# Reading a minibinder's interface with Anapc10

A phenylalanine ends the chain of Anapc10, an anaphase-promoting complex subunit from Apansporoblastina. It shares a binding site with the chain's opening stretch, where an 84-residue minibinder is modelled.

Target sequence: MIEFQLSSSKRGYGLKELLLEDLKEYWSSDAVLPHRITILFNKKEFIYSIELYLSFSKDESYTPENVNWYFNGVERSVNLTEPEGWTAFMICDKTAKIDLVITGNHTDGKDSHVRNLRIKKSPEEIFYF

Starting binder: MEFSKEIEEKLKELPEEVAEEVRKILKALKENGVDEVEMKVFEKKGNLIIVLSFPAKKVDKEKLKFADYELPEGWVEIALVVSQ

Predicted complex (target, then binder):
């Protein structure tokens, strides 16, 4: 069992849209920065990466640029440059909780769009859900 | 009945173990002052996905153990993904 939480969502643009495999759909936040995705497993799982499908060409100022993520007391950060496609946030550890925090968007955008999320157990193995 | 007849009917269509987990979350939400919840159920790749949406303004952050963030205006969502 996996639990997902979004810090905010625009009605019709929430977890259903984020978790479906239709890249025309997306999650849109509906708040001031930062925006957060929390992932909880019912027991520690080895996680290779969390991956978000991002599209600067479609989402422009709604595209995440500055992202922090947290697991097991570890903090990691990245600054993305006009991402287009699956963007990986590396874990490589056993964890029961992962937080991804969008702290900034391209062009000083307020709300973020994320078109899909997947979890990898290895470079080739998706944690199917 | 925790929130509505519609939610109770959706719970009855879930496997009992899944419905029990959803009821625990609904009870926690009610105990923390949430009085409005929307529930969606769908399938993806043999998994059952239950999405609960509720107004953020009614959540006491310190009483809910499954979320550790500042409460914005608008709606918060939680999803359970259960493999079959």
């Amino acid at each position: 069992m996996i639990e997902f939480q979004l810090s905010s969502s625009k009605r019709g643009y929430g977890l259903k849209e984020l978790l479906l495999e239709d890249l025309k759909e997306y999650w849109s936040s509906d708040a001031v920065l930062p925006h957060r995705i929390t992932i909880l497993f019912n027991k520690k799982e080895f996680i290779y990466s969390i991956e978000l499908y991002l599209s600067f060409s479609k989402d422009e100022s709604y595209t995440p640029e500055n992202v922090n993520w947290y697991f097991n007391g570890v903090e990691r950060s990245v600054n993305l440059t006009e991402p287009e496609g699956w963007t990986a946030f590396m874990i490589c550890d056993k964890t029961a909780k992962i937080d991804l925090v969008i702290t900034g968007n391209h062009t000083d955008g307020k709300d973020s769009h994320v078109r899909n999320l997947r979890i990898k157990k290895s470079p080739e193995e998706i944690f199917y859900f | 009945m925790e929130f509505s007849k519609e939610i109770e009917e959706k719970l009855k269509e879930l496997p009992e173990e899944v419905a029990e987990e959803v009821r625990k979350i609904l009870k926690a939400l009610k105990e923390n002052g949430v009085d409005e919840v929307e529930m969606k159920v769908f399938e993806k790749k043999g998994n059952l996905i239950i999405v609960l949406s509720f107004p953020a303004k009614k959540v006491d952050k310190e009483k809910l153990k499954f979320a550790d963030y500042e409460l914005p205006e608008g709606w918060v969502e939680i999803a359970l993904v259960v493999s079959q």

All structures and changes in binding here are computed, and none is measured. Each round edits the current lead, meaning the best binder so far, and is judged against it.

## Round 1

Problem: Is any binding benefit predicted from E77F, in the binder's third strand?

Solution: None. It is a predicted liability. Glu77 pairs backbones with target Leu6, rests against Gly14 and Leu15, and hydrogen bonds to the Leu15 backbone. Phenylalanine touches Leu6, Ser9 and Leu15 but loses the hydrogen bonds, and binder Glu38 loses its salt bridge to target Arg11. A ring probably cannot replace the carboxylate here.

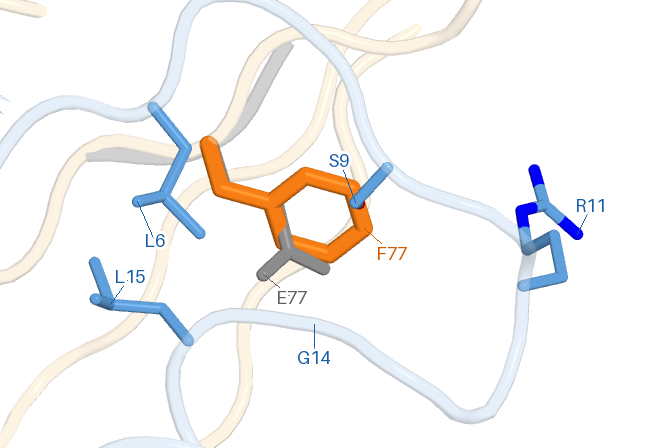
E77F beside target Leu6, Ser9, Arg11, Gly14 and Leu15, with the old side chain gray, the new one orange and target residues blue. In every panel, a dashed line is a polar contact in that particular model; the text follows the consensus of the predictions, so the two can differ.

## Round 2

Problem: What is the predicted effect of the loop edit D68R on binding?

Solution: Positive. Asp68 only grazes target Lys97, and arginine finds no lasting partner, so the contacts do not explain the gain. D68R joins the current lead.

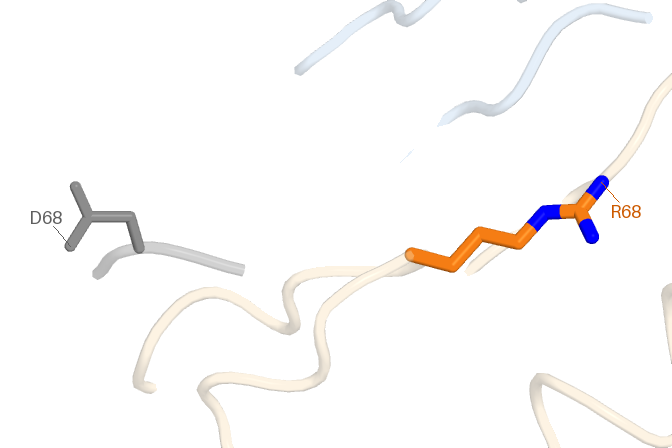
D68R, with the old binder laid onto the new pose and no target residue near enough to draw.

## Round 3

Problem: Rate K45D, V51H and E77R together: helps, hurts or neutral?

Solution: The set hurts predicted binding badly, and no reliable placement on the target emerges. In the current lead, loop residue Lys45 forms a salt bridge with target Glu21, while strand residues Val51 and Glu77 meet target Leu15. Reversed charges and a polar ring beside leucine are all plausible causes, but none is isolated.

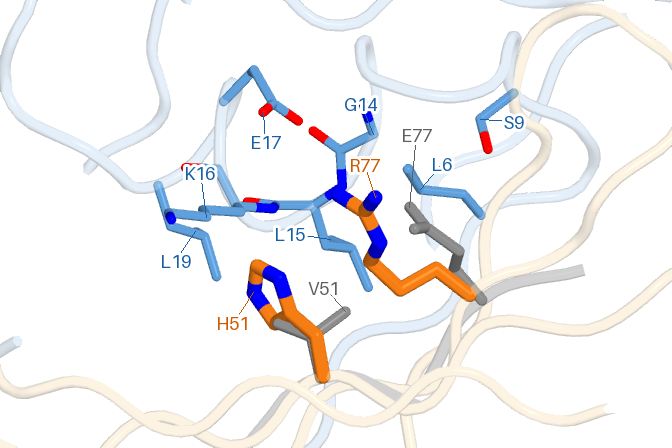
E77R and V51H, laid onto the earlier design's pose, near target Leu6, Gly14, Leu15, Lys16 and Leu19.

## Round 4

Problem: Should we expect the loop edit P72Y to leave binding intact, or change it?

Solution: Expect a change for the worse. Pro72 lies against target Gln5, whereas tyrosine meets Ser7, and binder Tyr69 and Ile78 take up contact with Gln5. The loop seems to rearrange, though these contacts give no clear reason for the decline.

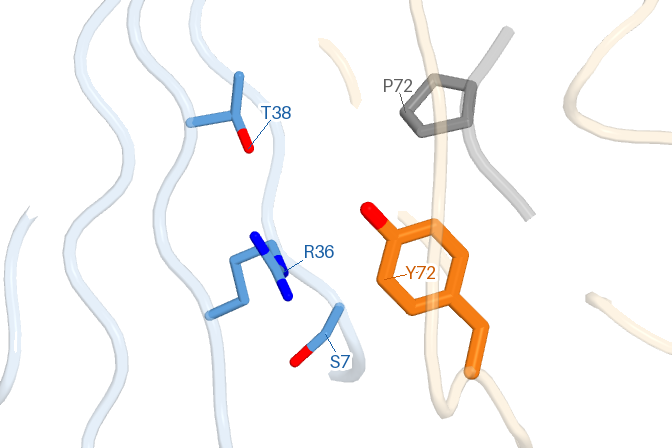
P72Y near target Ser7, Arg36 and Thr38, with the old binder laid onto the new pose.

## Round 5

Problem: Would a variant with K45N, A79S and L80K be a stronger or weaker candidate?

Solution: Much weaker, by prediction. In the loop, Asn45 trades the salt bridge to target Glu21 for a hydrogen bond. In the third strand, Ser79 adds a hydrogen bond to the target's Phe4 backbone but loses alanine's contact with Leu15. Lys80 gains a salt bridge to target Glu3, while binder Val82 leaves target Met1. The new polar contacts may not repay the lost packing, though no single edit can be blamed.

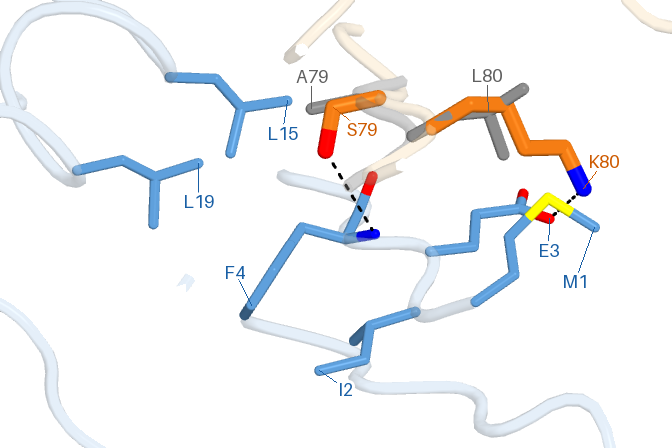
A79S and L80K beside target Met1, Glu3, Phe4 and Leu15.

## Round 6

Problem: What happens to binding if we go with E21P, in the binder's second helix?

Solution: Predicted binding gets weaker. Both Glu21 and its replacement touch target Met1, and binder Pro72 gains contact with target Ser7. Proline lacks the backbone NH that a helix relies on, so the cost may lie in the binder's own fold.

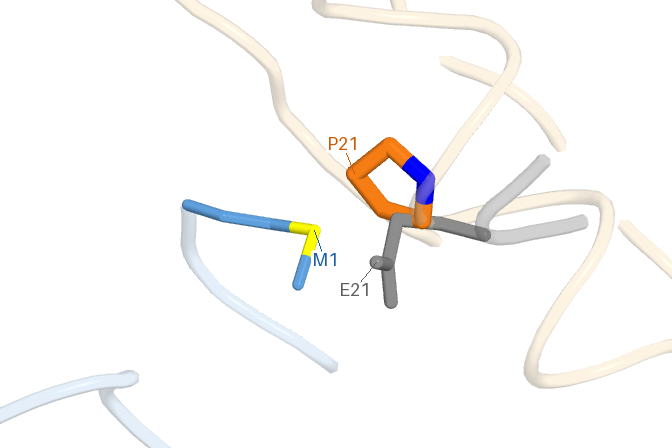
E21P beside target Met1.

## Round 7

Problem: Does K44N, in the first strand, bring any binding benefit?

Solution: Yes, a predicted benefit. Lys44 hydrogen bonds to the backbone of target Leu19 and lies against Glu21 and Phe129. Asparagine sits against Leu20 and Phe129, hydrogen bonding to the backbone of that terminal phenylalanine. A short amide may fit this corner with less loss of flexibility than lysine. K44N is carried forward.

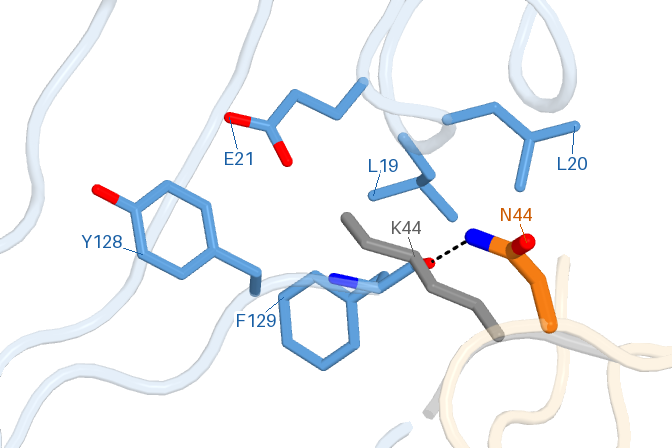
K44N among target Leu19, Leu20, Glu21, Tyr128 and Phe129.

## Round 8

Problem: What verdict describes the predicted effect of V76Q, in the third strand?

Solution: Negative. Valine and glutamine both merely brush target Leu6 and Ser7. Elsewhere, binder Asn44 loses its hydrogen bond to target Phe129, and binder Lys45 leaves target Tyr128. The cost may be indirect, through a shift in how the binder sits.

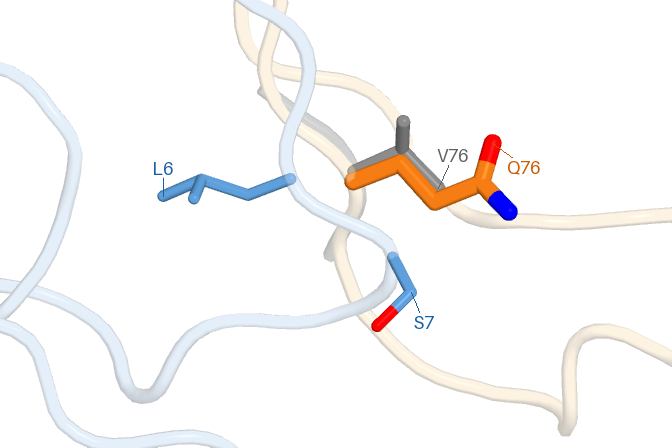
V76Q near target Leu6 and Ser7.

## Round 9

Problem: Does V81A, late in the third strand, help, hurt or make no difference?

Solution: It is predicted to hurt severely. Val81 pairs backbones with target Ile2 and nestles against Phe4 and Phe129. Alanine keeps the pairing and Phe129 but cannot reach Phe4. Binder Asn44 and Ile49 gain contact with target Leu19, which evidently does not compensate. Valine's branched side chain probably fills a hydrophobic space that a methyl group leaves open.

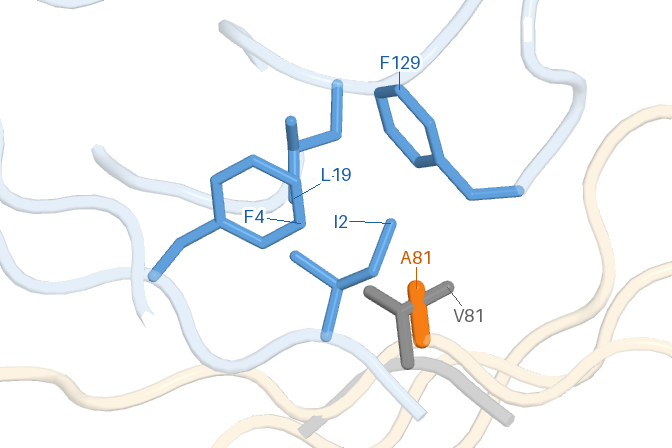
V81A among target Ile2, Phe4, Leu19 and Phe129.

## Round 10

Problem: Should we expect P72Y, V76Q and L80I together to preserve binding, or change it?

Solution: Expect a large change for the better. In the loop, Pro72 touches target Ser7, Ser8 and Ala31, whereas Tyr72 covers Gln5 and Ser7. In the third strand, Gln76 skims the target from Gln5 to Ser9, and Ile80 keeps Met1 but gives up leucine's contact with Glu3. Binder Arg68 now forms a salt bridge with target Glu3 and touches Leu40, while binder Tyr69 hydrogen bonds to Glu3.

The loop seems to settle into a new position. P72Y and V76Q each fared worse alone in earlier leads, and L80I has no separate test, so the credit belongs to the combination. All three enter the current lead.

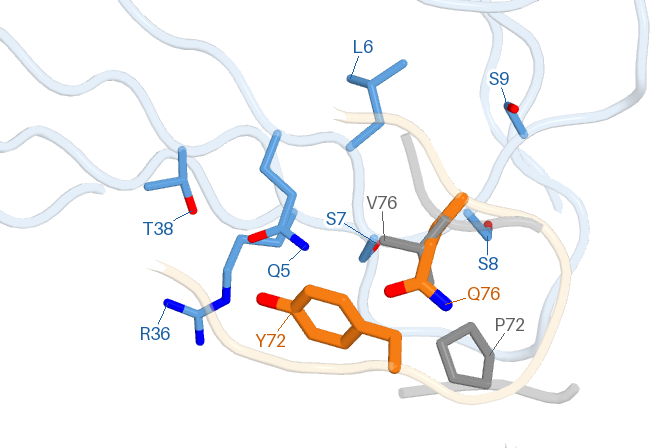
P72Y and V76Q near target Gln5, Ser7, Arg36 and Thr38, with the old binder laid onto the new pose.

## Round 11

Problem: Would E77Q, in the third strand, make a stronger or weaker candidate?

Solution: Weaker, the prediction suggests. Glutamine retains glutamate's contacts with target Leu6, Gly14 and Leu15. Binder Tyr72 gains a hydrogen bond to target Arg36, but the loop loses contacts with target Gln5 and Leu40. Leu15 begins a helix, where exposed backbone NH groups favor a negative partner, so the missing charge may matter.

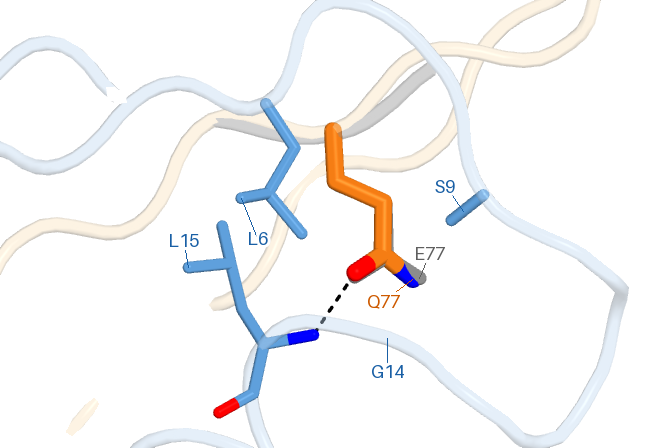
E77Q beside target Leu6, Ser9, Gly14 and Leu15.

## Round 12

Problem: What becomes of binding with V51I, in the second strand?

Solution: Nothing much, as predicted binding is roughly unchanged. Isoleucine keeps valine's contact with target Leu15 and also reaches Lys16. Either branched hydrophobic side chain seems adequate, and the current lead keeps Val51.

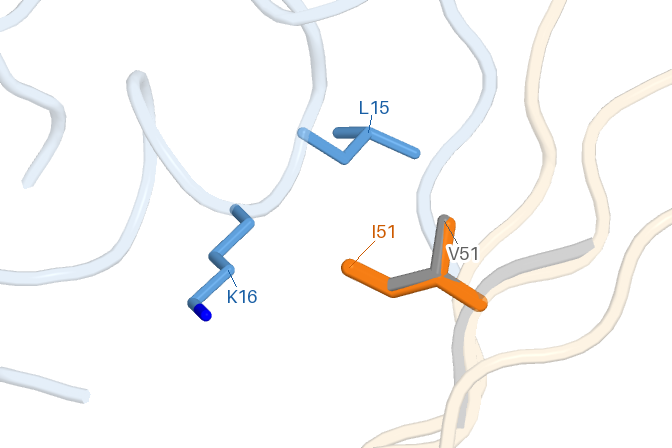
V51I beside target Leu15 and Lys16.

## Round 13

Problem: Is there any binding benefit from E77L?

Solution: None. It is a major predicted liability. Leucine preserves the strand pairing with target Leu6 and touches Ser9, Gly14 and Leu15, but cannot hydrogen bond to the Leu15 backbone. Together with the phenylalanine and glutamine results, this suggests that the site prefers a negatively charged hydrogen bond acceptor.

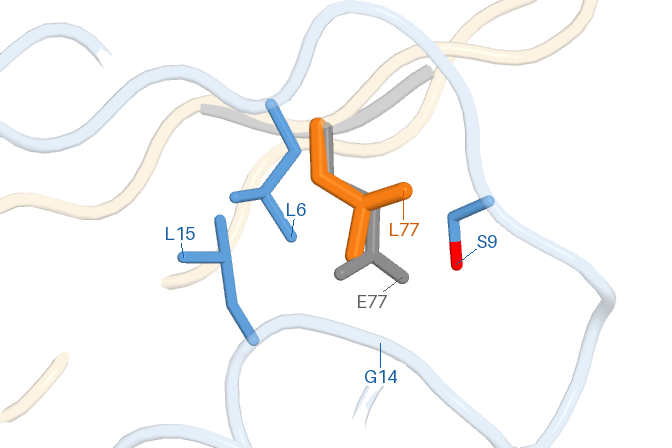
E77L beside target Leu6, Ser9, Gly14 and Leu15.

## Round 14

Problem: How is the loop edit K45R predicted to affect binding?

Solution: Neutral. Arginine maintains lysine's salt bridge with target Glu21 and adds contact with Tyr128 and Phe129. The shared positive charge may matter more than the extra surface. Lys45 stays.

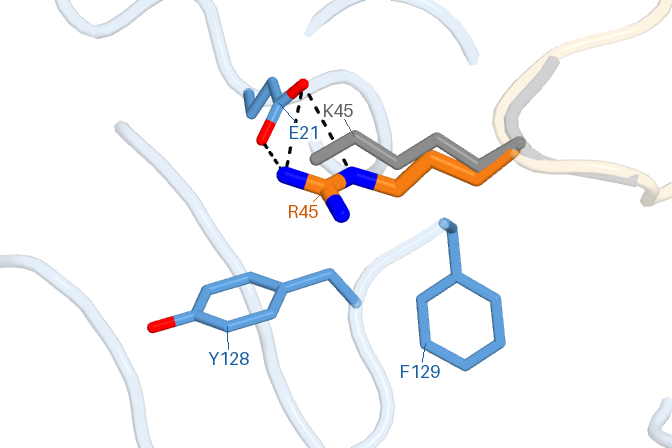
K45R beside target Glu21, Tyr128 and Phe129.

## Round 15

Problem: How does Q76I, in the third strand, rate: helps, hurts or neutral?

Solution: It hurts predicted binding greatly. Glutamine lightly skirts target Gln5 through Ser9, and isoleucine only Leu6 and Ser7. Binder Tyr69 also loses its hold on target Glu3 and Leu40. Gln76 may support the loop's new arrangement, which would explain why it is useful now yet costly in round 8.

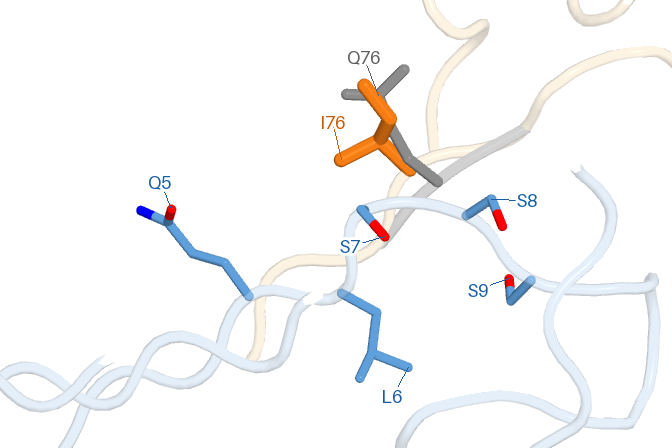
Q76I near target Gln5, Leu6, Ser7, Ser8 and Ser9.

## Round 16

Problem: Should we expect the strand edits E38A, F42N and A79S to leave binding intact?

Solution: No, expect a change much for the worse. Ala38 loses the salt bridge to target Arg11. Phe42 lies across target Lys16 and Leu20, whereas asparagine hardly reaches Lys16. Ser79 keeps alanine's contacts with target Phe4 and Leu15. Losing the aromatic ring is a plausible cause, but the edits are not separated.

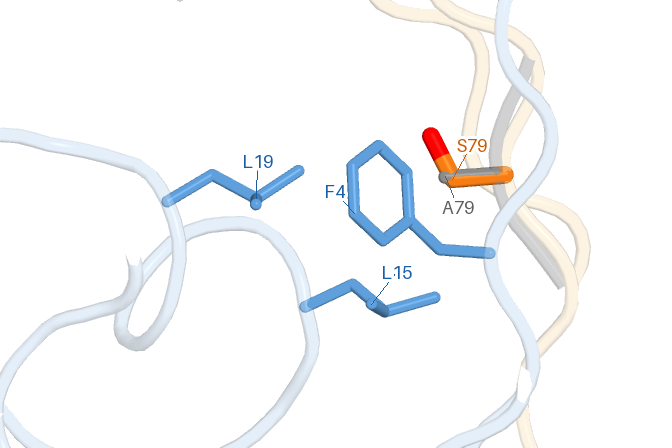
A79S beside target Phe4, Leu15 and Leu19.

## Round 17

Problem: Is the loop variant Y72G a stronger or weaker candidate?

Solution: Weaker, it seems from the prediction. Glycine gives up tyrosine's packing against target Gln5 and Ser7. Binder Arg68 also leaves target Leu40, and binder Tyr69 leaves target Glu3. In this lead, unlike that of round 4, the ring appears to help brace the loop.

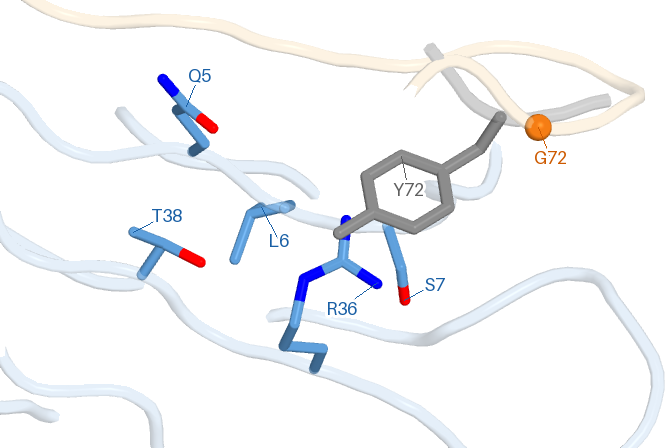
Y72G near target Gln5, Ser7, Arg36 and Thr38.

## Round 18

Problem: What happens to binding if we choose E38K, in the first strand?

Solution: Very little, according to the prediction. The salt bridge to target Arg11 gives way to neighboring positive charges, and binder Trp75 loses contact with that arginine. Water may screen these charges, leaving the bridge worth little. Glu38 stays.

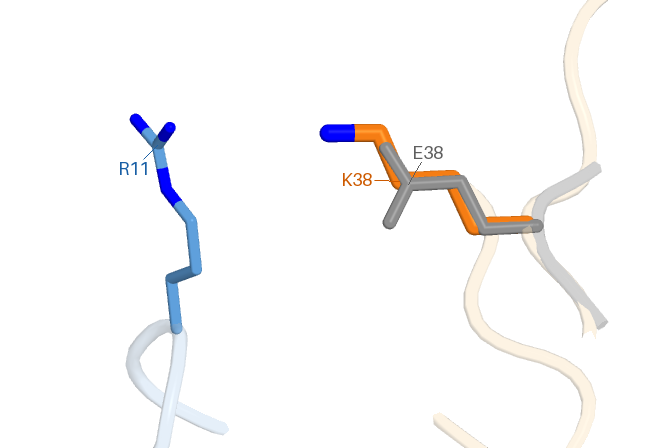
E38K beside target Arg11.

## What this target wants

The best design comes from round 10 and carries K44N, D68R, P72Y, V76Q and L80I. It is predicted to bind far better than the start, with a confidently modelled interface.

Final binder: MEFSKEIEEKLKELPEEVAEEVRKILKALKENGVDEVEMKVFENKGNLIIVLSFPAKKVDKEKLKFARYELYEGWQEIAIVVSQ

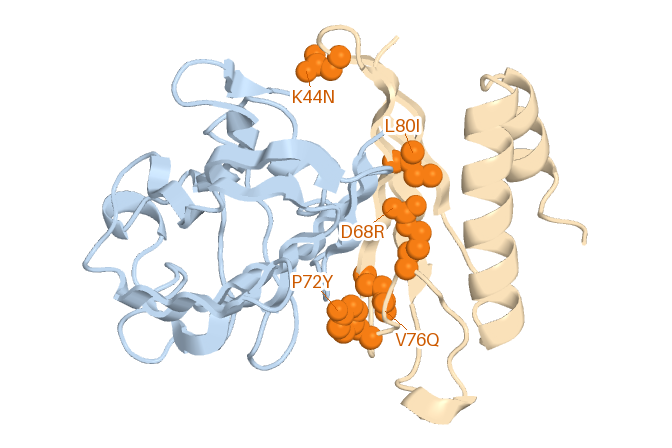
The final complex, with the target pale blue, the binder pale orange and side chains that differ from the start as orange spheres.

The predictions favor a binder strand whose Trp75, Glu77, Ala79 and Val81 pair backbones with target Ser9, Leu6, Phe4 and Ile2. Position 77 does best with glutamate at the target's Leu15 backbone, and position 81 with enough hydrophobic bulk to reach target Phe4. Valine or isoleucine at 51 suits target Leu15, a short amide at 44 suits target Phe129, and either lysine or arginine at 45 suits target Glu21. Phe42 and Ala79 look worth keeping, though they are changed only in combinations.

They also favor keeping Tyr72, Gln76 and Ile80 as a set, with binder Arg68 and Tyr69 engaging target Glu3 and Leu40. The charge at binder position 38 appears negotiable. The changes they disfavor are replacing Glu77, shrinking Val81, putting proline at helix position 21, and removing Tyr72 or Gln76 once the set is in place.